# Interface mutations in an antibody Fv designed against a Burkholderia DUF1488 protein

The target is a DUF1488 domain-containing protein from Burkholderia, and the sequence used may represent only one domain. The site spans a helical face and neighbouring strands joined by a short loop.

Target sequence: MTNSFGWTYLRRDSDLVFHHQIGSKTFQVQVTHECLGDVFGSDGTREGDEKALSTNMSQIARIATAKALAGAESPLLVTNSDF

Starting Fv: VH: QVQLVQSGAEVKKPGASVKVSCKASGYNLLDDFMNWVRQAPRQGLEWMGMIFPFFSITRYAQKFKDRVTMTRDTSTSTVYMELSSLRSEDTAVYYCAREGIVLPGEEMEMYWGQGTLVTVSS VL: DIVMTQTPLSLSVTPGQPASISCRSSESLVNDFGIQGLYWYLHKPGQPPQLLIYLASTRASGVPDRFSGSGSGTDFTLKISRVEAEDVGVYYCMQAFNLINTFGGGTKVEIK

This is the structural model for those sequences.
Amino acid sequence: MTNSFGWTYLRRDSDLVFHHQIGSKTFQVQVTHECLGDVFGSDGTREGDEKALSTNMSQIARIATAKALAGAESPLLVTNSDF
Amino acid sequence: QVQLVQSGAEVKKPGASVKVSCKASGYNLLDDFMNWVRQAPRQGLEWMGMIFPFFSITRYAQKFKDRVTMTRDTSTSTVYMELSSLRSEDTAVYYCAREGIVLPGEEMEMYWGQGTLVTVSS
Amino acid sequence: DIVMTQTPLSLSVTPGQPASISCRSSESLVNDFGIQGLYWYLHKPGQPPQLLIYLASTRASGVPDRFSGSGSGTDFTLKISRVEAEDVGVYYCMQAFNLINTFGGGTKVEIK
């Protein structure tokens, strides 16, 4: 599914999932609904969550990258505890 | 805009260590990988390793694993590559290279330092 | 570490003619999503290496469209449709399939 920001994501229940590349290795990154609200200020709506993810993609990608480099498997889960 | 400036050339004796710096400007050092690549005279390019400065996480090529250390100083936007137990075969130009994290819909960006000649001679 | 084998070692090309460089990896470079971790660089003397192609077939920003990359699994090709004088240098493939990168041995391209 392509959002209004021109990139592809999936929904997993209330969470958002996107693909992240480190070199050619691709990981699924799952950002919890709670994290989007509590950390990134989403209003909890579908559009609010997508905007929060898109706006904060660099910070989310840093966390996901660190987890991948530490050996985590897909999906790389990003939650409140990562902040 | 993005610029990587490396420390100057060095002459070392076998058995010594060398520490090459790579200072970043025009972007946030913490966002991307910093790679180190070298080329010895009349030889090809050789990837040595990389650091992810945000968490100071490193990966090293097997050949250098026991002799190379990559570090960073976030306050000066600088990464370092230290190679110990130098041999004449380590004579080379050493490059740092920034690799951006490629998010969906982005193009890959790659920026290189100017290179640092390290000469190892007895 | 994955071994990258480049052929030919050198290539002498008449200006305006095509050139083709092959790169073979010791392991497949394709991931579960069909993404291939293969990169092409041009290294000219006195300059840092220049990225030409990433992910096997995507041209880097500012790279002329006469450069194209293709390949599958373990066999990859860089093509230059019409070689120009500015294309002289040593071309390298590099794998970034895992978190340990490796370069091929290089292919020197000269104008004859």

All structures and outcomes are computational predictions, not laboratory measurements. Binder residues carry the prefix H: (heavy chain) or L: (light chain), while target residues have none. Numbering is sequential along each chain. Each design is built on, and compared with, the best so far, termed the reference.

## H:p.Phe55Arg and H:p.Val102Pro

Per the model, H:p.Phe55Arg with H:p.Val102Pro probably enhances recognition of the target. In CDR-H2, H:Phe55 rests on Ala66, whereas arginine only grazes Ile63, Ala66 and Asp82. In CDR-H3, valine brushes Gln21, and proline brushes His20 as well. Neighbours gain helical contacts (H:Leu30 with Arg62, H:Phe52 with Ala66, H:Phe54 with Ile63), although L:Phe33 leaves His19. The benefit may therefore be indirect, and neither mutation can be credited alone. Both enter the reference.

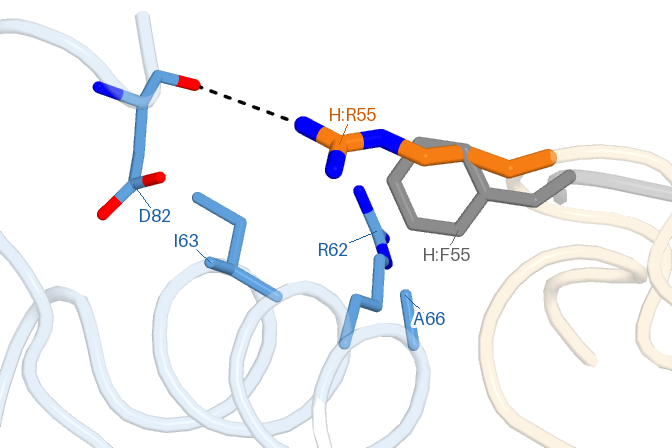
H:p.Phe55Arg beside Arg62, Ile63, Ala66 and Asp82, with the old side chain gray, the new orange and target residues blue. Each close-up shows one of several predicted models, with close polar atoms joined by dashes; the discussion ignores those that don't recur across predictions.

## H:p.Arg55Gly

If H:p.Arg55Gly were made, predicted binding would probably be compromised. Arginine lies at the edge of Ile63, Ala66 and Asp82, yet with glycine the model cannot place the binder reliably. Added flexibility may unsettle CDR-H2, and H:Arg55 stays.

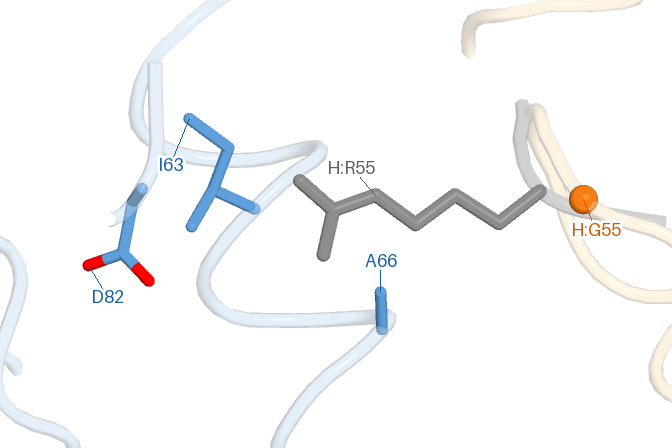
H:p.Arg55Gly overlaid on the reference pose, near Ile63, Ala66 and Asp82.

## H:p.Asn28Ser

H:p.Asn28Ser leaves the predicted hold on the target looser. Both side chains merely skim Arg62 from CDR-H1. Elsewhere, L:Leu55 parts from Ser24, while H:Arg55 meets Ala66 and L:Ile35 meets Gln21. These shifts do not clearly explain the decline, and the reference is unchanged.

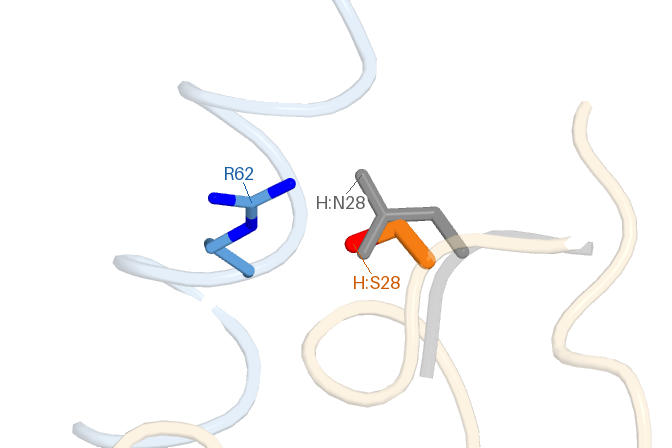
H:p.Asn28Ser beside Arg62.

## L:p.Leu99Phe

Under L:p.Leu99Phe, the computed affinity moves sharply upward. From CDR-L3, leucine engages only Leu69, whereas phenylalanine also reaches Ile22 and Lys25. H:Met50 additionally settles against Leu69, and H:Ile101 against Ile22. The larger ring plausibly fills a nonpolar space between helix and strands. The mutation is carried forward.

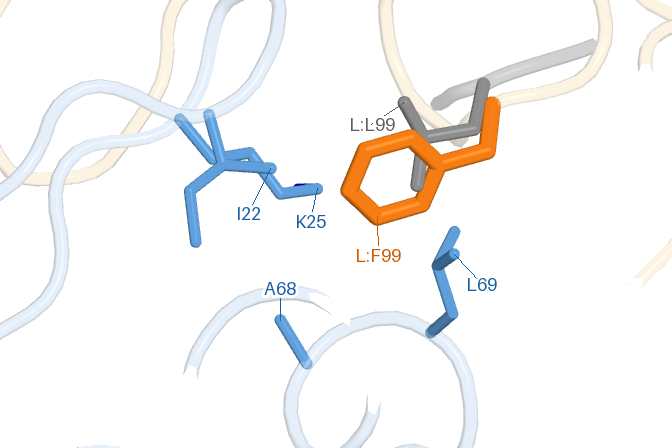
L:p.Leu99Phe among Ile22, Lys25, Ala68 and Leu69.

## L:p.Ile35Ser

According to the model, L:p.Ile35Ser probably improves recognition. In CDR-L1, isoleucine makes glancing contact with Gln21, Ser24 and Thr26, while serine hydrogen-bonds to the Ser24 backbone. L:Asn31 gains a hydrogen bond to Ser24 and contact with Lys25, though the L:Phe97 backbone loses its bond to Ser24. A small hydroxyl side chain appears to suit this polar loop better than a branched hydrocarbon. This design becomes the reference.

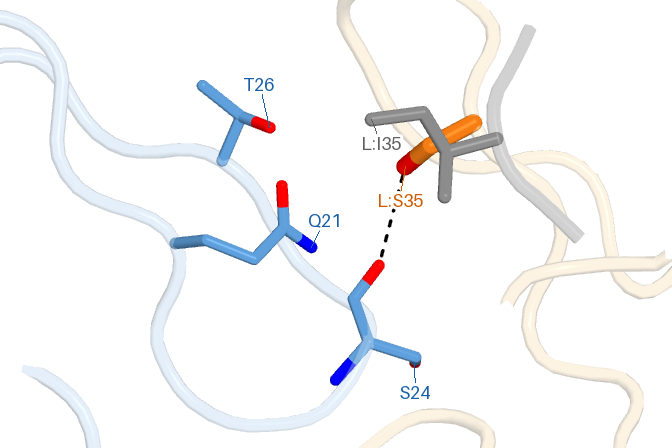
L:p.Ile35Ser beside Gln21, Ser24 and Thr26.

## H:p.Pro102Val and L:p.Asn31Asp

Were H:p.Pro102Val and L:p.Asn31Asp made together, binding would be expected to suffer. The restored valine sits more firmly on Gln21 than proline does. Aspartate keeps the Lys25 contact but exchanges asparagine's hydrogen bonds with Ser24 for bonds with Thr26, and L:Ser35 also releases Ser24. Losing the amide donor may matter, although the two effects cannot be separated. Neither mutation is retained.

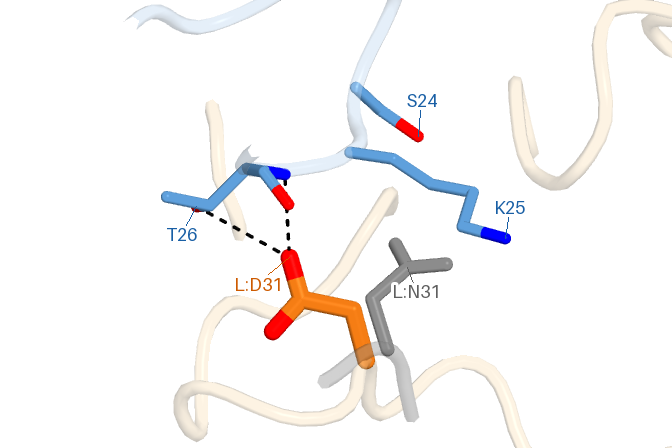
L:p.Asn31Asp beside Ser24, Lys25 and Thr26.

## H:p.Asp31Glu and H:p.Glu99Trp

H:p.Asp31Glu with H:p.Glu99Trp leaves the modelled hold much looser. H:Asp31 in CDR-H1 forms a salt bridge with Arg62, whereas the longer glutamate, despite its equal charge, only brushes Ser58 and Arg62. In CDR-H3, H:Glu99 grazes Gly23, and tryptophan finds no consistent partner. Hydrogen bonds from L:Asn31 and L:Ser35 to Ser24 also disappear. The broken salt bridge, the added bulk or both may be responsible, and the reference stands.

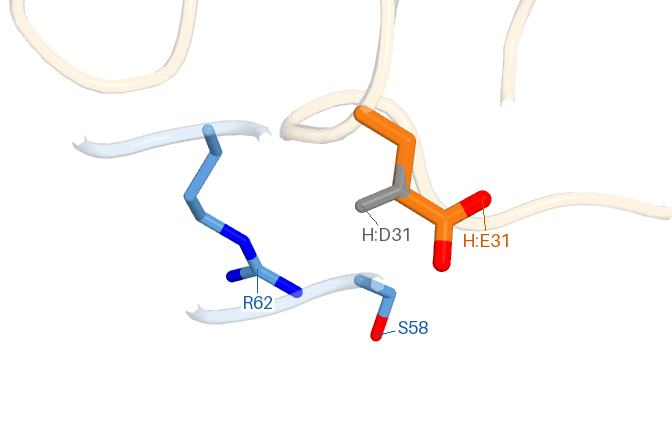
H:p.Asp31Glu beside Ser58 and Arg62.

## H:p.Phe54Val and H:p.Ile57Val

Under H:p.Phe54Val and H:p.Ile57Val, predicted affinity falls steeply. In the reference, H:Phe54 covers Arg62, Ile63 and Ala66, and H:Ile57 covers Ala66 and Leu69. The double mutant yields no dependable pose. Shortening both CDR-H2 side chains presumably removes nonpolar contact with the helix, and neither change is kept.

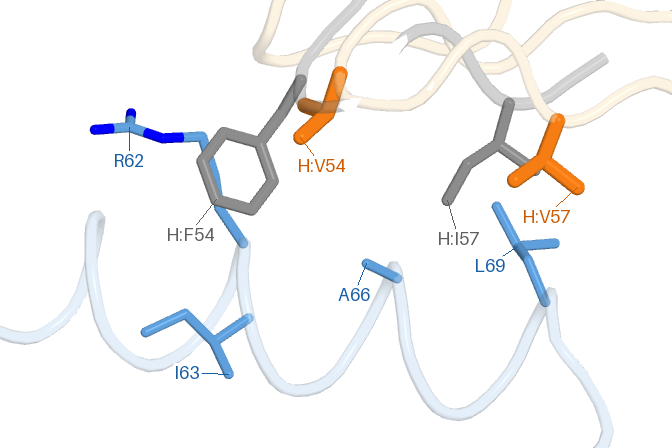
H:p.Phe54Val and H:p.Ile57Val with Arg62, Ile63, Ala66 and Leu69.

## H:p.Phe54Arg

Per the model, H:p.Phe54Arg probably impairs recognition severely. The binder's placement is again uncertain, so new contacts cannot be assigned. Arginine removes the ring lying across Arg62, Ile63 and Ala66, and its charge may repel Arg62. H:Phe54 remains.

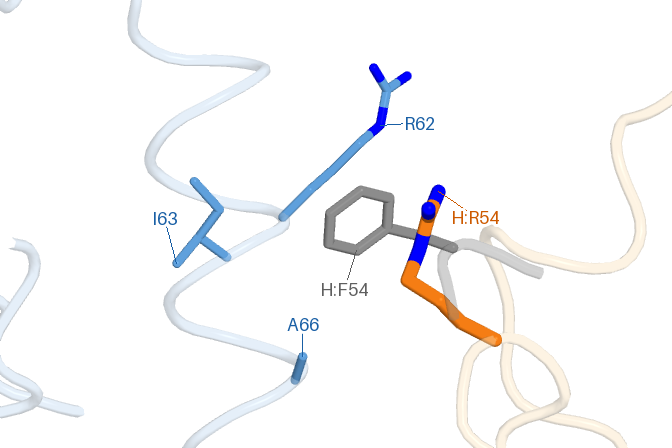
H:p.Phe54Arg with Arg62, Ile63 and Ala66.

## H:p.Leu30Tyr and H:p.Leu103Gln

If H:p.Leu30Tyr and H:p.Leu103Gln were made, predicted binding would be greatly compromised. Tyrosine preserves the CDR-H1 contact with Arg62. In CDR-H3, glutamine gives up leucine's contact with Met57 and just reaches His20, while H:Pro104 leaves Phe18 and Met57. Disruption of this hydrophobic cluster is a plausible cause, though neither mutation is tested alone. The reference is unchanged.

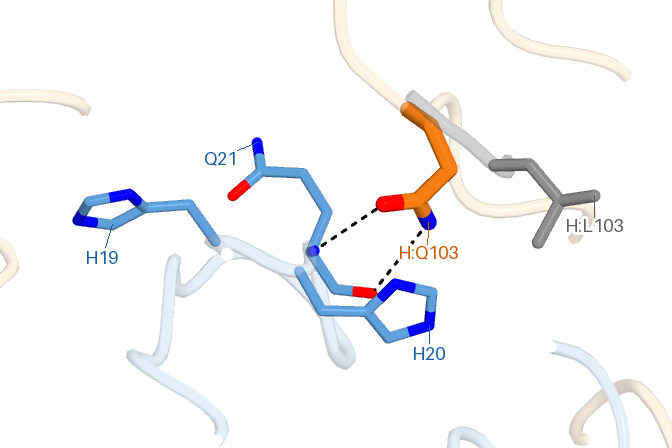
H:p.Leu103Gln near His19, His20 and Gln21, with the earlier binder overlaid on the new pose.

## L:p.Phe33His

L:p.Phe33His leaves the predicted hold about as it was. In CDR-L1, phenylalanine lies against His19 and Thr26; histidine retains only Thr26 but hydrogen-bonds to its backbone. L:Asn31 gains a bond to Lys25 as L:Asn98 loses one, and the L:Phe97 backbone bonds to Ser24 and Lys25. Polar gains may offset the lost packing. The reference keeps phenylalanine.

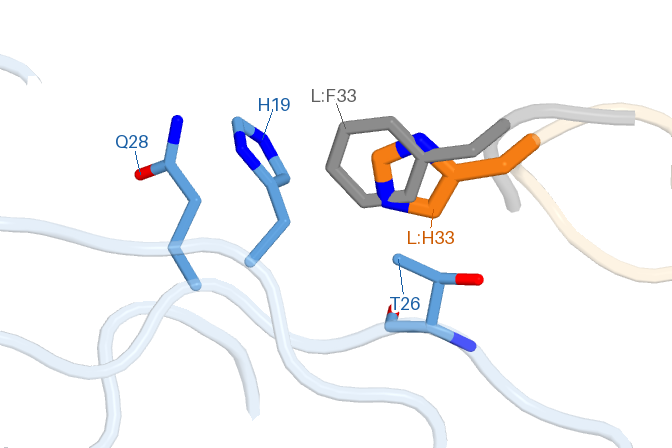
L:p.Phe33His beside His19, Thr26 and Gln28.

## H:p.Phe52Gln

Under H:p.Phe52Gln, modelled affinity drops markedly. This CDR-H2 ring lies along Arg62, Thr65 and Leu69. Glutamine contacts Thr65, Ala66 and Leu69 and hydrogen-bonds to the Arg62 backbone. H:Arg55 and H:Ile101 also gain contacts, while H:Met50 loses Leu69. The contacts alone do not explain so large a decline, but an amide may be a poor substitute for buried aromatic surface. The mutation is not kept.

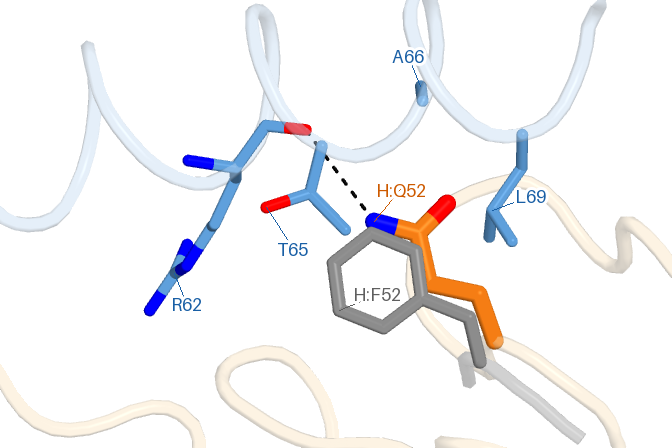
H:p.Phe52Gln beside Arg62, Thr65, Ala66 and Leu69.

## L:p.Phe99Tyr

In the model, L:p.Phe99Tyr probably leaves recognition intact. Tyrosine maintains contact with Ile22, Lys25 and Leu69, loses Phe27 and Ala68, and adds a hydrogen bond to the Ile22 backbone. The shared ring seems to be what matters, and L:Phe99 stays.

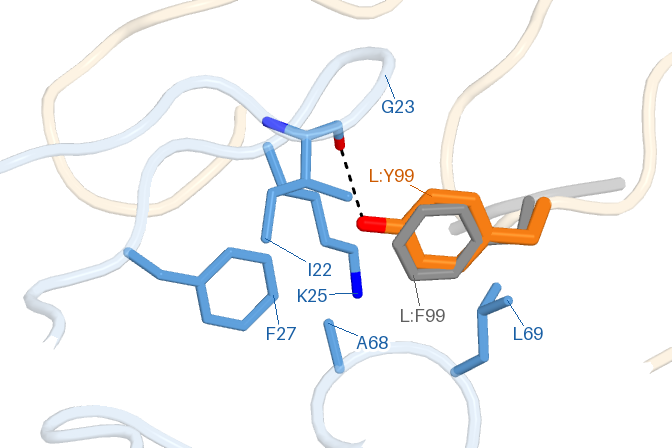
L:p.Phe99Tyr among Ile22, Gly23, Lys25, Phe27, Ala68 and Leu69.

## H:p.Ile57Phe and L:p.Tyr39Leu

Were H:p.Ile57Phe and L:p.Tyr39Leu introduced, binding would be expected to weaken greatly. Phenylalanine keeps isoleucine's contacts with Ala66 and Leu69 and adds Ala70. In CDR-L1, tyrosine skims Gly23 and Ser24, and leucine only Ser24. H:Met50 leaves Leu69, and L:Asn31 and L:Ser35 lose hydrogen bonds to Ser24. Either mutation could shift how the Fv sits, and neither is retained.

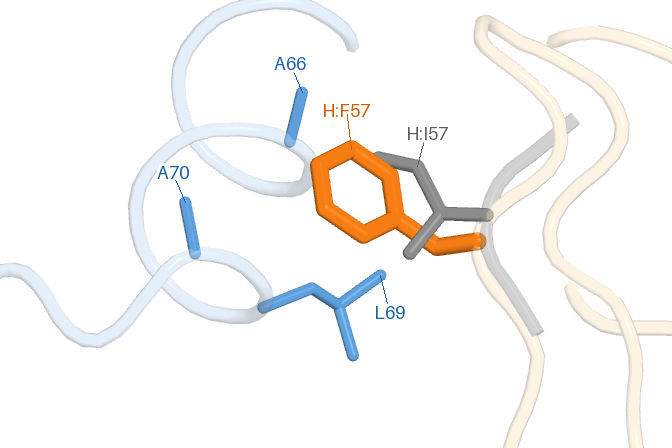
H:p.Ile57Phe beside Ala66, Leu69 and Ala70.

## H:p.Phe54Pro

H:p.Phe54Pro leaves the computed hold far looser. Proline still meets Arg62 but loses phenylalanine's reach to Ile63 and Ala66. Despite some gains elsewhere, H:Leu30 leaves Arg62, H:Met50 leaves Leu69, and L:Asn31 loses a bond to Ser24. As with valine and arginine, the loss of a broad hydrophobic ring is a likely cost. The reference stands.

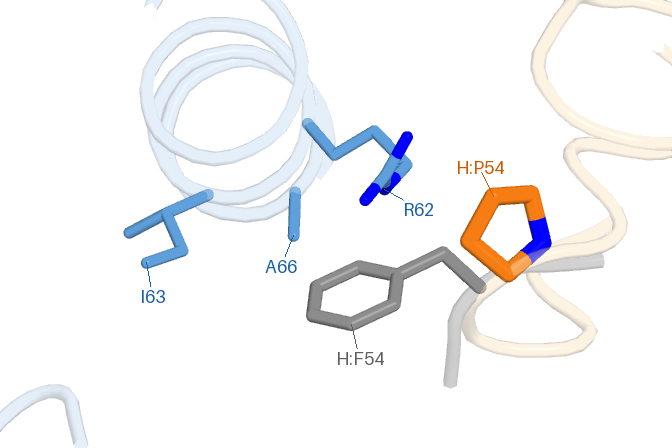
H:p.Phe54Pro beside Arg62, Ile63 and Ala66.

## The resulting design and the target's preferences

The best design combines H:p.Phe55Arg, H:p.Val102Pro, L:p.Leu99Phe and L:p.Ile35Ser, and is predicted to bind far better than the starting Fv, with a confidently modelled interface.

Final Fv: VH: QVQLVQSGAEVKKPGASVKVSCKASGYNLLDDFMNWVRQAPRQGLEWMGMIFPFRSITRYAQKFKDRVTMTRDTSTSTVYMELSSLRSEDTAVYYCAREGIPLPGEEMEMYWGQGTLVTVSS VL: DIVMTQTPLSLSVTPGQPASISCRSSESLVNDFGSQGLYWYLHKPGQPPQLLIYLASTRASGVPDRFSGSGSGTDFTLKISRVEAEDVGVYYCMQAFNFINTFGGGTKVEIK

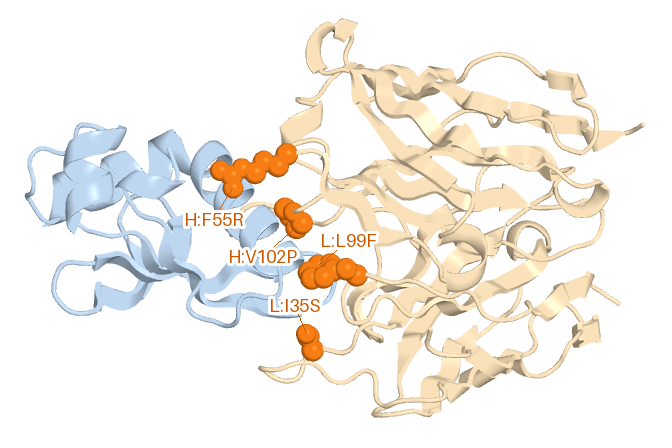
The final complex, with the target pale blue, the binder pale orange and side chains that differ from the start as orange spheres.

Along the helix from Arg62 to Leu69, the predictions favour phenylalanine at H:52 and H:54. Between helix and strands, they favour an aromatic ring at L:99, either phenylalanine or tyrosine. At the Ser24 loop they favour small hydrogen-bonding side chains, namely serine at L:35 and probably asparagine at L:31, while nearby L:33 accepts phenylalanine or histidine. Paired mutations give more tentative support to aspartate at H:31 for the Arg62 salt bridge, isoleucine at H:57 against Ala66 and Leu69, and leucine at H:103 against Met57.

The predictions disfavour glycine at H:55, serine at H:28 and, most clearly, small, polar or charged replacements for the rings at H:52 and H:54, even where a new hydrogen bond forms.